The target is a DUF7668 domain-containing protein from Alphaproteobacteria.

Target sequence: MSLISLAKDDTEHRVPEPWRTKFRQIAEAFAAGDFQLNDHSIEGLAPIDLASADFFRDSSRAYGDDLASLDDATWERSVYCWIDGHWEFLVDLTTEHEPVSDLALHARLEERTGLLILDSVHVP

Starting minibinder: MSFEERFLRLLLEYAEEEGMSDRLFDLYWRRFLREFARRGPDWAARYIRKFEGHMDARREFLRERREQ

Modelled complex:
């Protein structure tokens, strides 16, 4: 399903609808404080170890405004791009006071595994 | 020093630490330039401070991961 629909050129693309659903699910889990996805079942993600979960949590909380469900406005700026044999995603997150915050979820998708690897939550 | 130059220096340092490809570096750089053009210098100042904080947090995370 999803991998065939992703472009492999060197340009930035809007995140396609099936992937928006996945990122909304991740954002819901993070907003609920579940940074390791222990209480949320989301298909197609690589396991998140405790150190990574702690890093995502600490970075999110340091931003100074709490994560919230993704506002549809976030998709106007969020992008992916094919880079060096995999897809890089930068998904702008929603916070309580900022529908499109400066905080982004950076994730990588490898074609071979089809698994999304969450790398960081940061101001890119 | 301009905001562009300040962020460029930080991003080059970050990219070296992360082993970022030139293509991924360019993605971050273009994103900054677009947002700076839209949002202006007050935004850029806040953005740079938050990016510095991220770099510090990422360095600590990577240090801890190596020690495990």
């Amino acid at each position: 399903m999803s991998l065939i629909s992703l472009a492999k050129d060197d340009t930035e693309h809007r995140v396609p609808e099936p992937w928006r659903t996945k990122f909304r699910q991740i954002a819901e889990a993070f907003a609920a404080g579940d940074f390791q996805l222990n209480d949320h079942s989301i298909e197609g993600l690589a396991p998140i170890d405790l150190a990574s979960a702690d890093f995502f949590r600490d970075s999110s909380r340091a931003y100074g405004d709490d994560l919230a469900s993704l506002d549809d406005a976030t998709w106007e700026r969020s992008v992916y791009c094919w880079i060096d044999g995999h897809w890089e995603f930068l998904v702008d997150l929603t916070t309580e006071h900022e529908p499109v915050s400066d905080l982004a979820l950076h994730a990588r998708l490898e074609e071979r595994t089809g698994l999304l690897i969450l790398d960081s939550v940061h101001v890119p | 020093m301009s905001f562009e130059e300040r962020f460029l220096r930080l991003l080059l340092e970050y990219a070296e630490e992360e082993g970022m490809s030139d293509r991924l570096f360019d993605l971050y750089w273009r994103r900054f330039l677009r947002e700076f053009a839209r949002r202006g210098p007050d935004w850029a100042a806040r953005y740079i401070r938050k990016f510095e904080g991220h770099m510090d947090a990422r360095r600590e995370f990577l240090r801890e991961r190596r020690e495990q």

Every structure and every effect on binding described here is predicted by computer, not measured.

We begin with R30→H + F61→I in the binder, and the pair scores below the starting design. R30, on the binder's second helix, has a salt bridge to the target's E12, which histidine only grazes. F61, on the third helix, lies against the target's A51, S52 and F55, while isoleucine touches F55 and D58. The binder's Y28 also loses its hydrogen bond to target H122. We cannot separate these effects, and the starting design remains the parent, the best design so far, on which each round builds.

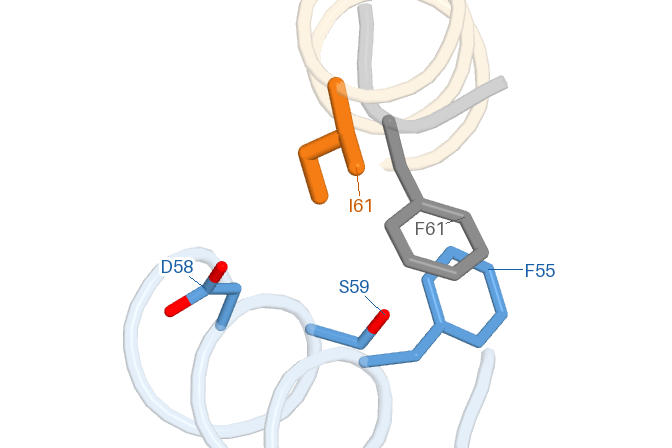
F61→I near target F55, D58 and S59, with the old binder laid onto the new pose, the old side chain gray, the new one orange and the target's residues blue. Only one of the repeated predictions is pictured each time, with dashes for its possible hydrogen bonds; the text goes by what most predictions agree on, which may be fewer bonds.

Round two, K50→A + R65→N, leaves predicted binding about where it was. Alanine keeps the lysine's contact with target V123 but no longer reaches Y63. Asparagine gives up the arginine's salt bridge to target D49 and its hydrogen bond to S52. These interactions seem dispensable, perhaps because water serves such polar groups nearly as well. We keep the parent.

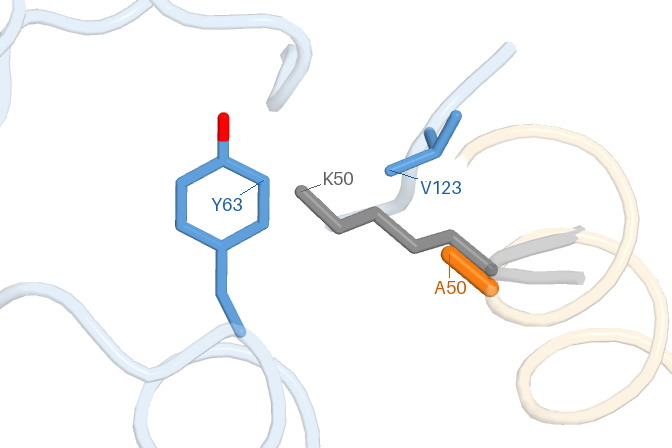
K50→A beside the target's Y63 and V123.

Next is L24→P + Y28→F, which comes out far behind in the prediction, with no reliable placement on the target. In the parent, L24 rests on the target's I83 and E88, while Y28 sits against L90, H122 and P124 and hydrogen-bonds to H106 and H122. Proline tends to disrupt helices, and phenylalanine lacks the hydroxyl for those bonds, so either replacement could be responsible.

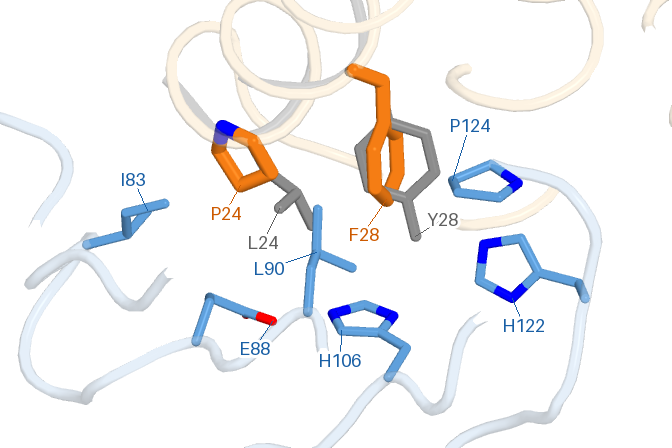
L24→P + Y28→F with target I83, E88, L90, H106, H122 and P124.

In round four, L27→F alone is predicted to impair binding severely. The leucine touches the target's E12 and L90, and phenylalanine keeps these and adds V79. Next door, however, the binder's Y28 loses its packing and its hydrogen bond with target H122. The larger ring may be nudging its neighbour out of position, so a new contact has to be weighed against what it disturbs.

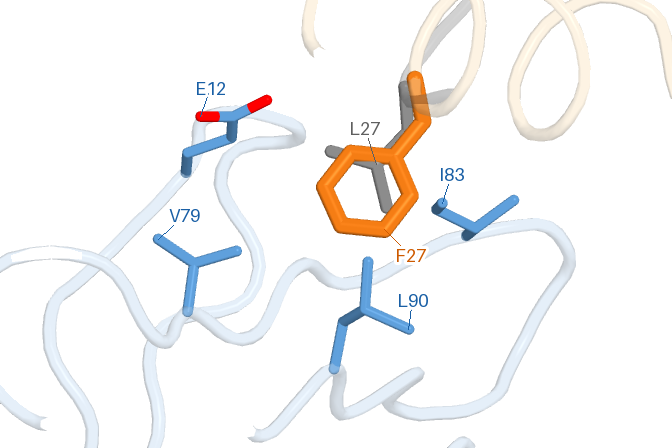
L27→F among the target's E12, V79, I83 and L90.

With R58→K + R65→G, the modelled interaction gets weaker. The binder's R58 leans on target F55 and holds D119 through a salt bridge and a hydrogen bond to its backbone. Here lysine retains only the F55 contact. Glycine at 65 lets go of target D49 and S52, but so did asparagine without evident cost. The likelier causes are therefore the lost hold on D119 or glycine's tendency to loosen a helix.

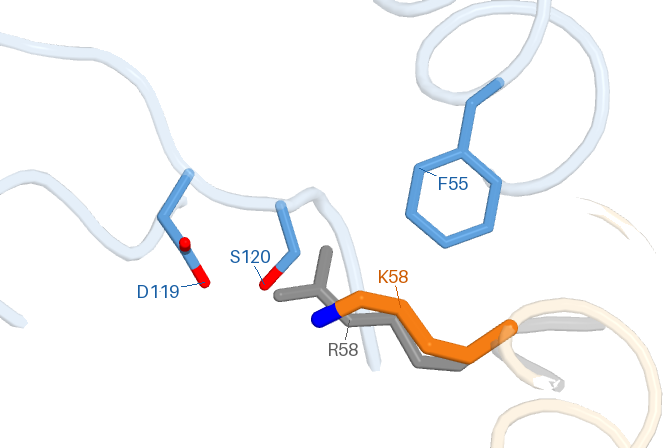
R58→K next to target F55, D119 and S120.

Round six combines L24→Q + R31→F + F61→V and scores far below the parent. No dependable complex emerges, so we can reason only from the old contacts. Glutamine puts a polar group where leucine met target I83, phenylalanine cannot reproduce the arginine's salt bridge to target D92, and valine offers less surface than a ring to the target helix carrying F55. Any of them might contribute.

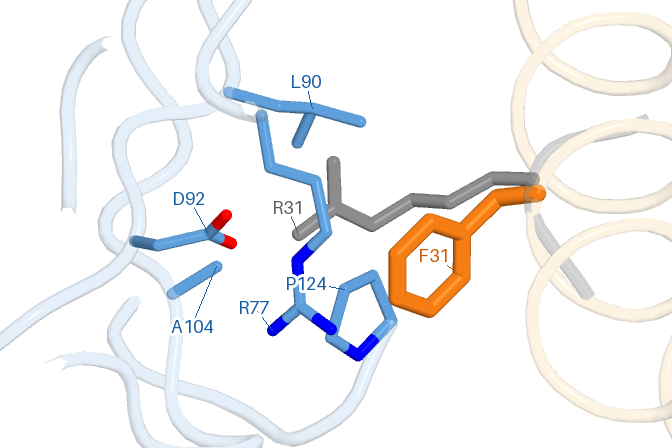
R31→F, laid onto the parent's pose, with target R77, L90, D92, A104 and P124.

Then comes R31→S + R34→W + F51→N. The modelled interaction gets much weaker, and the binder's position becomes uncertain. The replacements remove the charges that pair binder R31 with target D92 and binder R34 with target E12, along with the ring that binder F51 sets against target P124. R31 has now featured in two large losses, but always in company, so its own share is unknown.

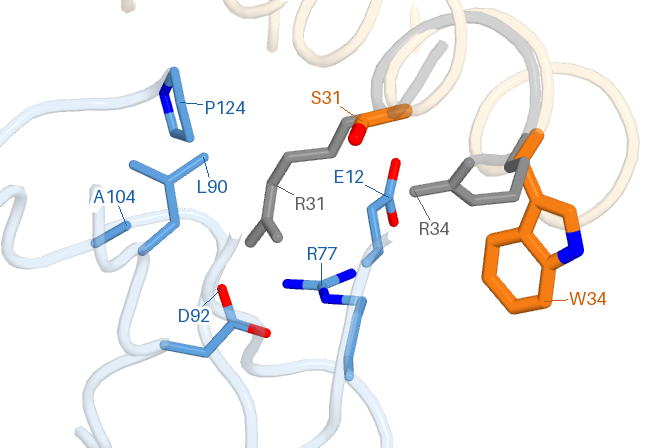
R31→S + R34→W, laid onto the parent's pose, near target E12, R77, D92 and P124.

Round eight makes the single replacement L24→N, which comes out far behind in the prediction and yields no trustworthy arrangement of the two proteins. This time we can assign the loss to one position. Leucine lays a nonpolar surface against the target's I83 and E88. Asparagine is polar and less comfortable in a helix, so it plausibly costs both packing and local structure.

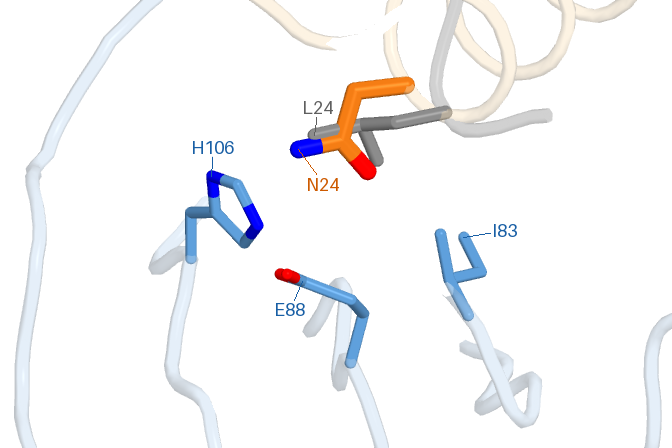
L24→N facing target I83, E88 and H106.

Now take A57→L + F61→A, a pair predicted to impair binding. Binder A57 only brushes target F55, whereas leucine reaches F55, D58 and S59. One turn along, alanine at 61 surrenders the ring's contacts with target A51 and S52, and binder R58 loses its hydrogen bond to the backbone of target D119. Added bulk at 57 apparently does not make up for these losses.

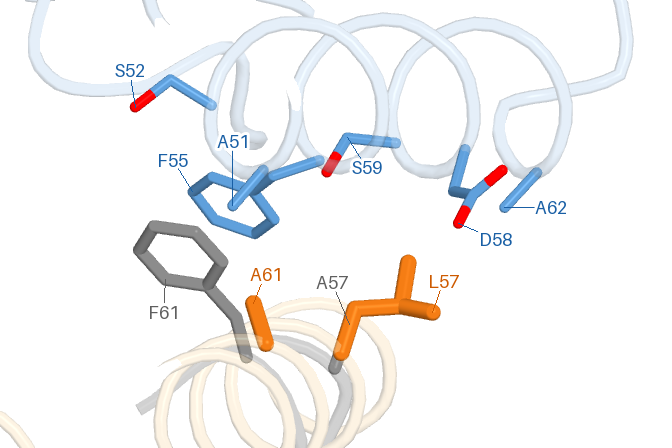
A57→L + F61→A alongside target A51, S52, F55, D58 and S59.

In round ten, H54→R scores far below the parent, which is still the starting design. The binder's histidine packs against target H122, and with arginine there the prediction cannot settle on a bound position. A compact ring probably suits this spot better than a long, charged chain, though we have no new contacts to confirm that.

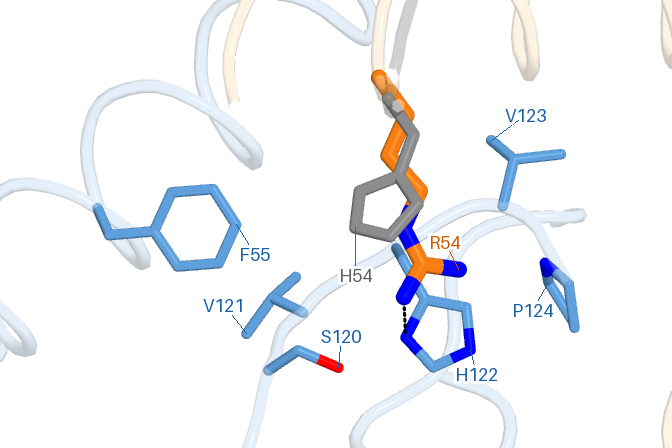
H54→R with the target's F55 and the stretch from S120 to P124.

Round eleven tries R23→K, and it is predicted to improve binding. The arginine rests on the target's D10 and I83 and hydrogen-bonds to the backbone of W82. Lysine keeps the packing and trades that hydrogen bond for a salt bridge with D10. Since the charge is unchanged, the gain may come from how the shorter side chain fits and presents it. This design becomes the parent.

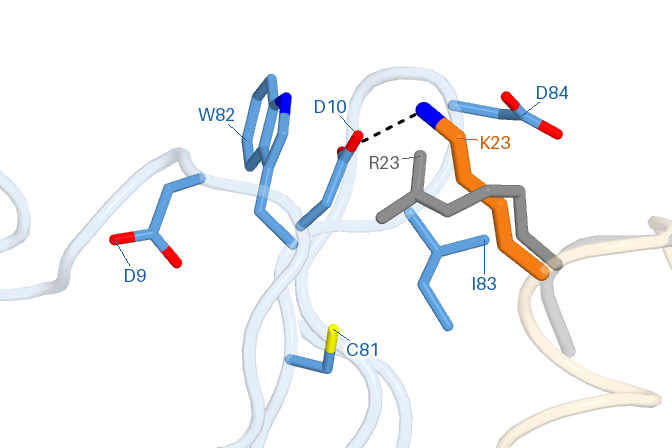
R23→K near target D10, W82, I83 and D84.

On that parent, Y47→R + F51→Y + R58→E makes the modelled interaction far weaker, leaving no credible complex to inspect. Binder Y47 ordinarily covers the target's D102, V123 and P124, and binder F51 also meets P124, so both replacements alter the surface that holds the end of the target chain. Glutamate at 58 would put a negative charge beside target D119. That repulsion is a natural suspect, but nothing here isolates it.

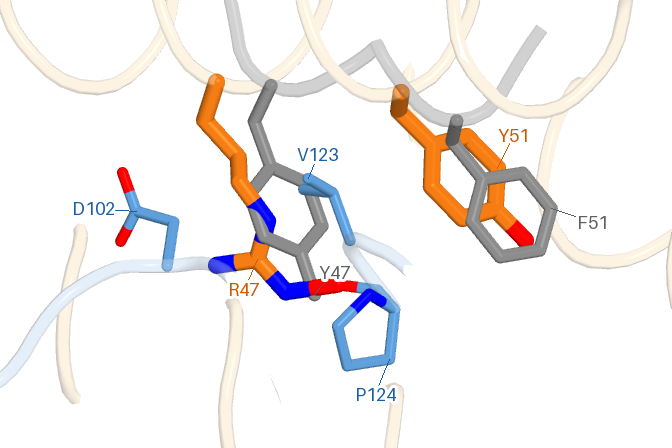
Y47→R + F51→Y around target D102, V123 and P124.

Round thirteen brings F7→Y + R30→K, and the pair comes out ahead in the prediction. On the binder's first helix, F7 scarcely reaches target P124, while tyrosine packs against it and hydrogen-bonds to its backbone. Lysine at 30 drops the salt bridge to target E12 and finds no lasting partner. The added hydroxyl is the more plausible source of the gain, although neither replacement is tested alone. Both carry forward.

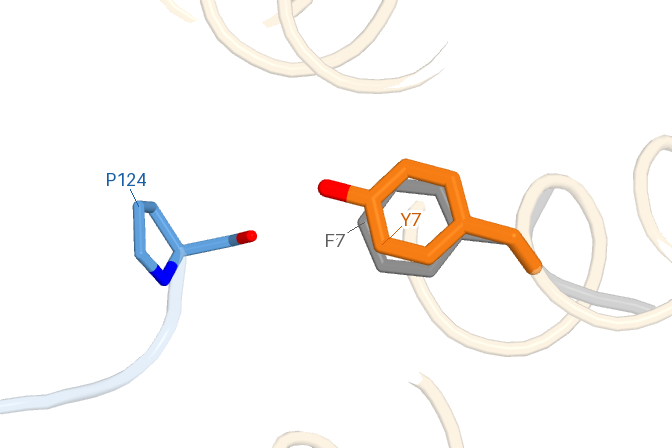
F7→Y beside the target's P124.

Next, Y47→R by itself scores about level with the parent. Arginine preserves the contact with target D102 and the hydrogen bond to the P124 backbone, and forms a salt bridge with D102. But it loses the packing on V123 and P124 and approaches the target's positive R77, while binder R39 loses its own bridge to D102. Gains and losses seem to cancel, and tyrosine stays. This suggests that the large drop in round twelve involved the replacement at 51, at 58, or both.

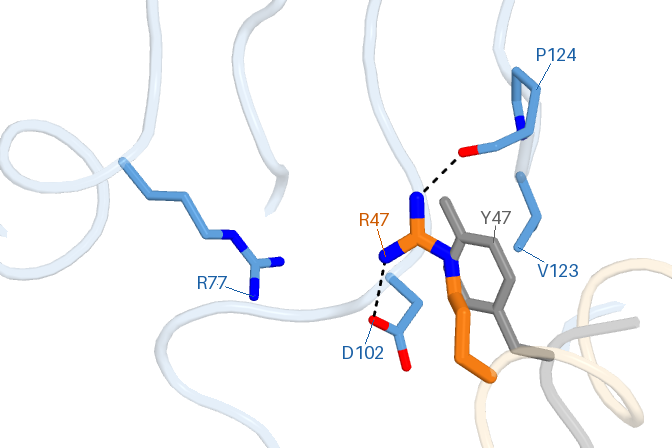
Y47→R with target R77, D102, V123 and P124.

In round fifteen, I48→V + R58→K + L62→K scores above the parent. Binder positions 48 and 62 make no persistent contact with the target, before or after. Lysine at 58 loses the hydrogen bond to the backbone of target D119 but stays on F55 and, unlike in round five, keeps the D119 salt bridge. That may be why lysine is tolerated here, but the contacts do not explain the gain. All three replacements enter the new parent.

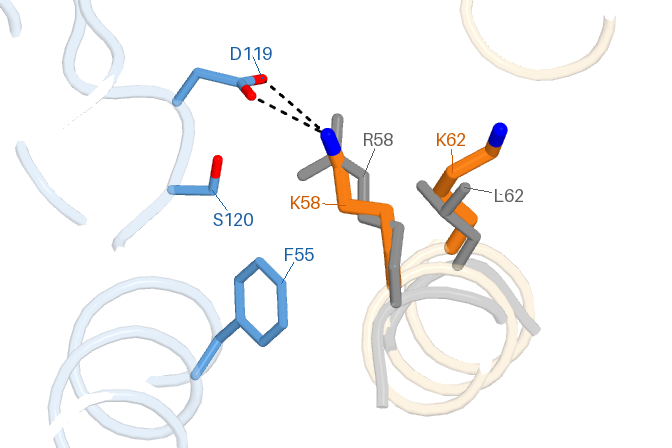
R58→K + L62→K, shown with target F55, D119 and S120.

With L24→M + F25→M, the design comes out behind in the prediction. In this parent L24 touches target E88, and methionine extends to I83 and H106 as well, while binder position 25 stays clear of the target. Nearby, binder S21 slips off target I83 and binder L27 off target V79. The longer side chain may crowd its neighbours, or losing F25 may unsettle the binder's own packing. Neither replacement is kept.

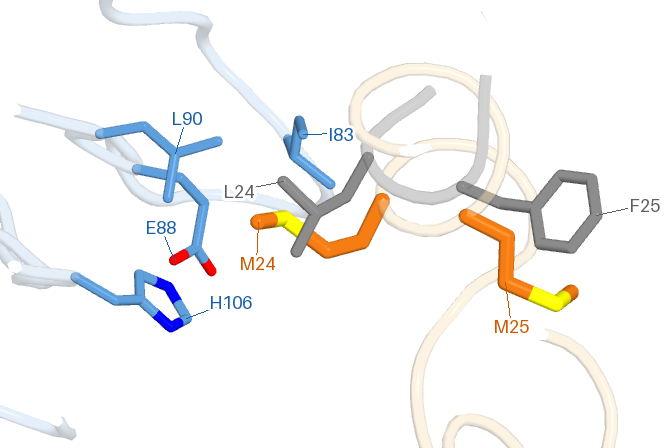
L24→M + F25→M near target I83, E88, L90 and H106.

Round seventeen, Y14→F + E35→Q, is predicted to impair binding. Binder Y14 has only a glancing contact with target H122, and phenylalanine has no steady one. Binder E35 forms a salt bridge with target R77, which glutamine exchanges for a hydrogen bond and packing. The negative charge may matter because the binder's R31 and R38 also lie near that positive residue, though the missing hydroxyl at 14 could contribute. The parent stands.

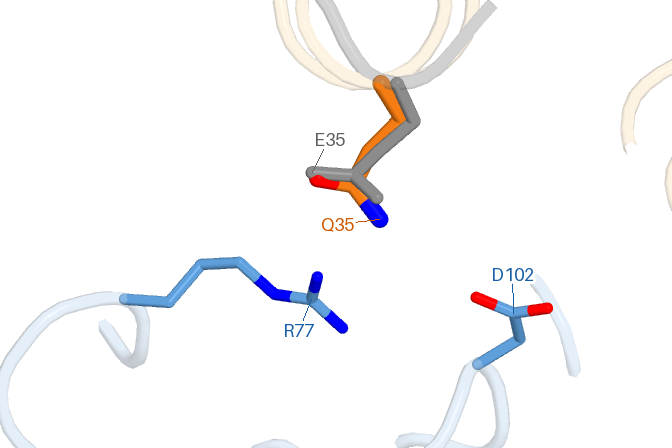
E35→Q beside the target's R77 and D102.

Then K23→F makes no appreciable difference to predicted binding. In the current parent, the lysine touches target D10 but no longer shows the salt bridge. Phenylalanine instead lies against the target's E12, Y80, C81 and I83, while binder L27 loses target E12 and binder R31 loses target P124. It looks like an even trade between two ways of occupying the site, and lysine is retained.

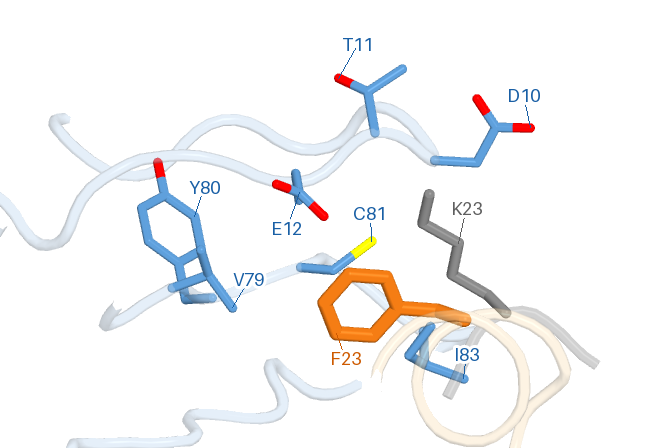
K23→F among target D10, E12, Y80, C81 and I83.

The best design overall is therefore the one from round fifteen, carrying F7→Y + R23→K + R30→K + I48→V + R58→K + L62→K. It comes out far ahead of the start in the prediction, and its interface is modelled with confidence.

Final sequence: MSFEERYLRLLLEYAEEEGMSDKLFDLYWKRFLREFARRGPDWAARYVRKFEGHMDAKREFKRERREQ

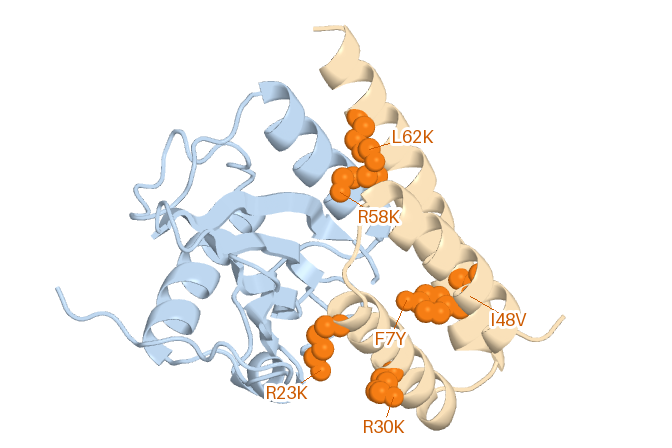
The whole final complex, with the target pale blue, the binder pale orange and the side chains that differ from the start as orange spheres.

So what does this target want from a binder? The predictions favor rings gathered around the end of the target chain, H122 to P124. Binder Y28, Y47, F51 and H54 supply them, joined by a tyrosine at 7 that can hydrogen-bond to the backbone of target P124. Arginine is tolerated at 47 but strongly disfavored at 54. Against the target's strands, around E88 and L90, the predictions favor leucine at binder positions 24 and 27, where both size and nonpolar character seem to count. At binder 61, phenylalanine on the target's F55 helix is the safest choice, although its alternatives appear only alongside other replacements.

Around this packing, the favored designs match charges: binder R31 with target D92, binder E35 with target R77, binder R39 with target D102, and lysine or arginine at binder 58 with target D119. There is more freedom at binder 23, where lysine and phenylalanine score alike, and at 30, 50 and 65, whose original contacts appear expendable.

The clearest things to avoid are asparagine at binder 24, a bulky ring at 27 and arginine at 54. With less certainty, the predictions also argue against shrinking 61 or removing the charges at 31, 35 and 58, and against added bulk that gains a contact at a neighbour's expense.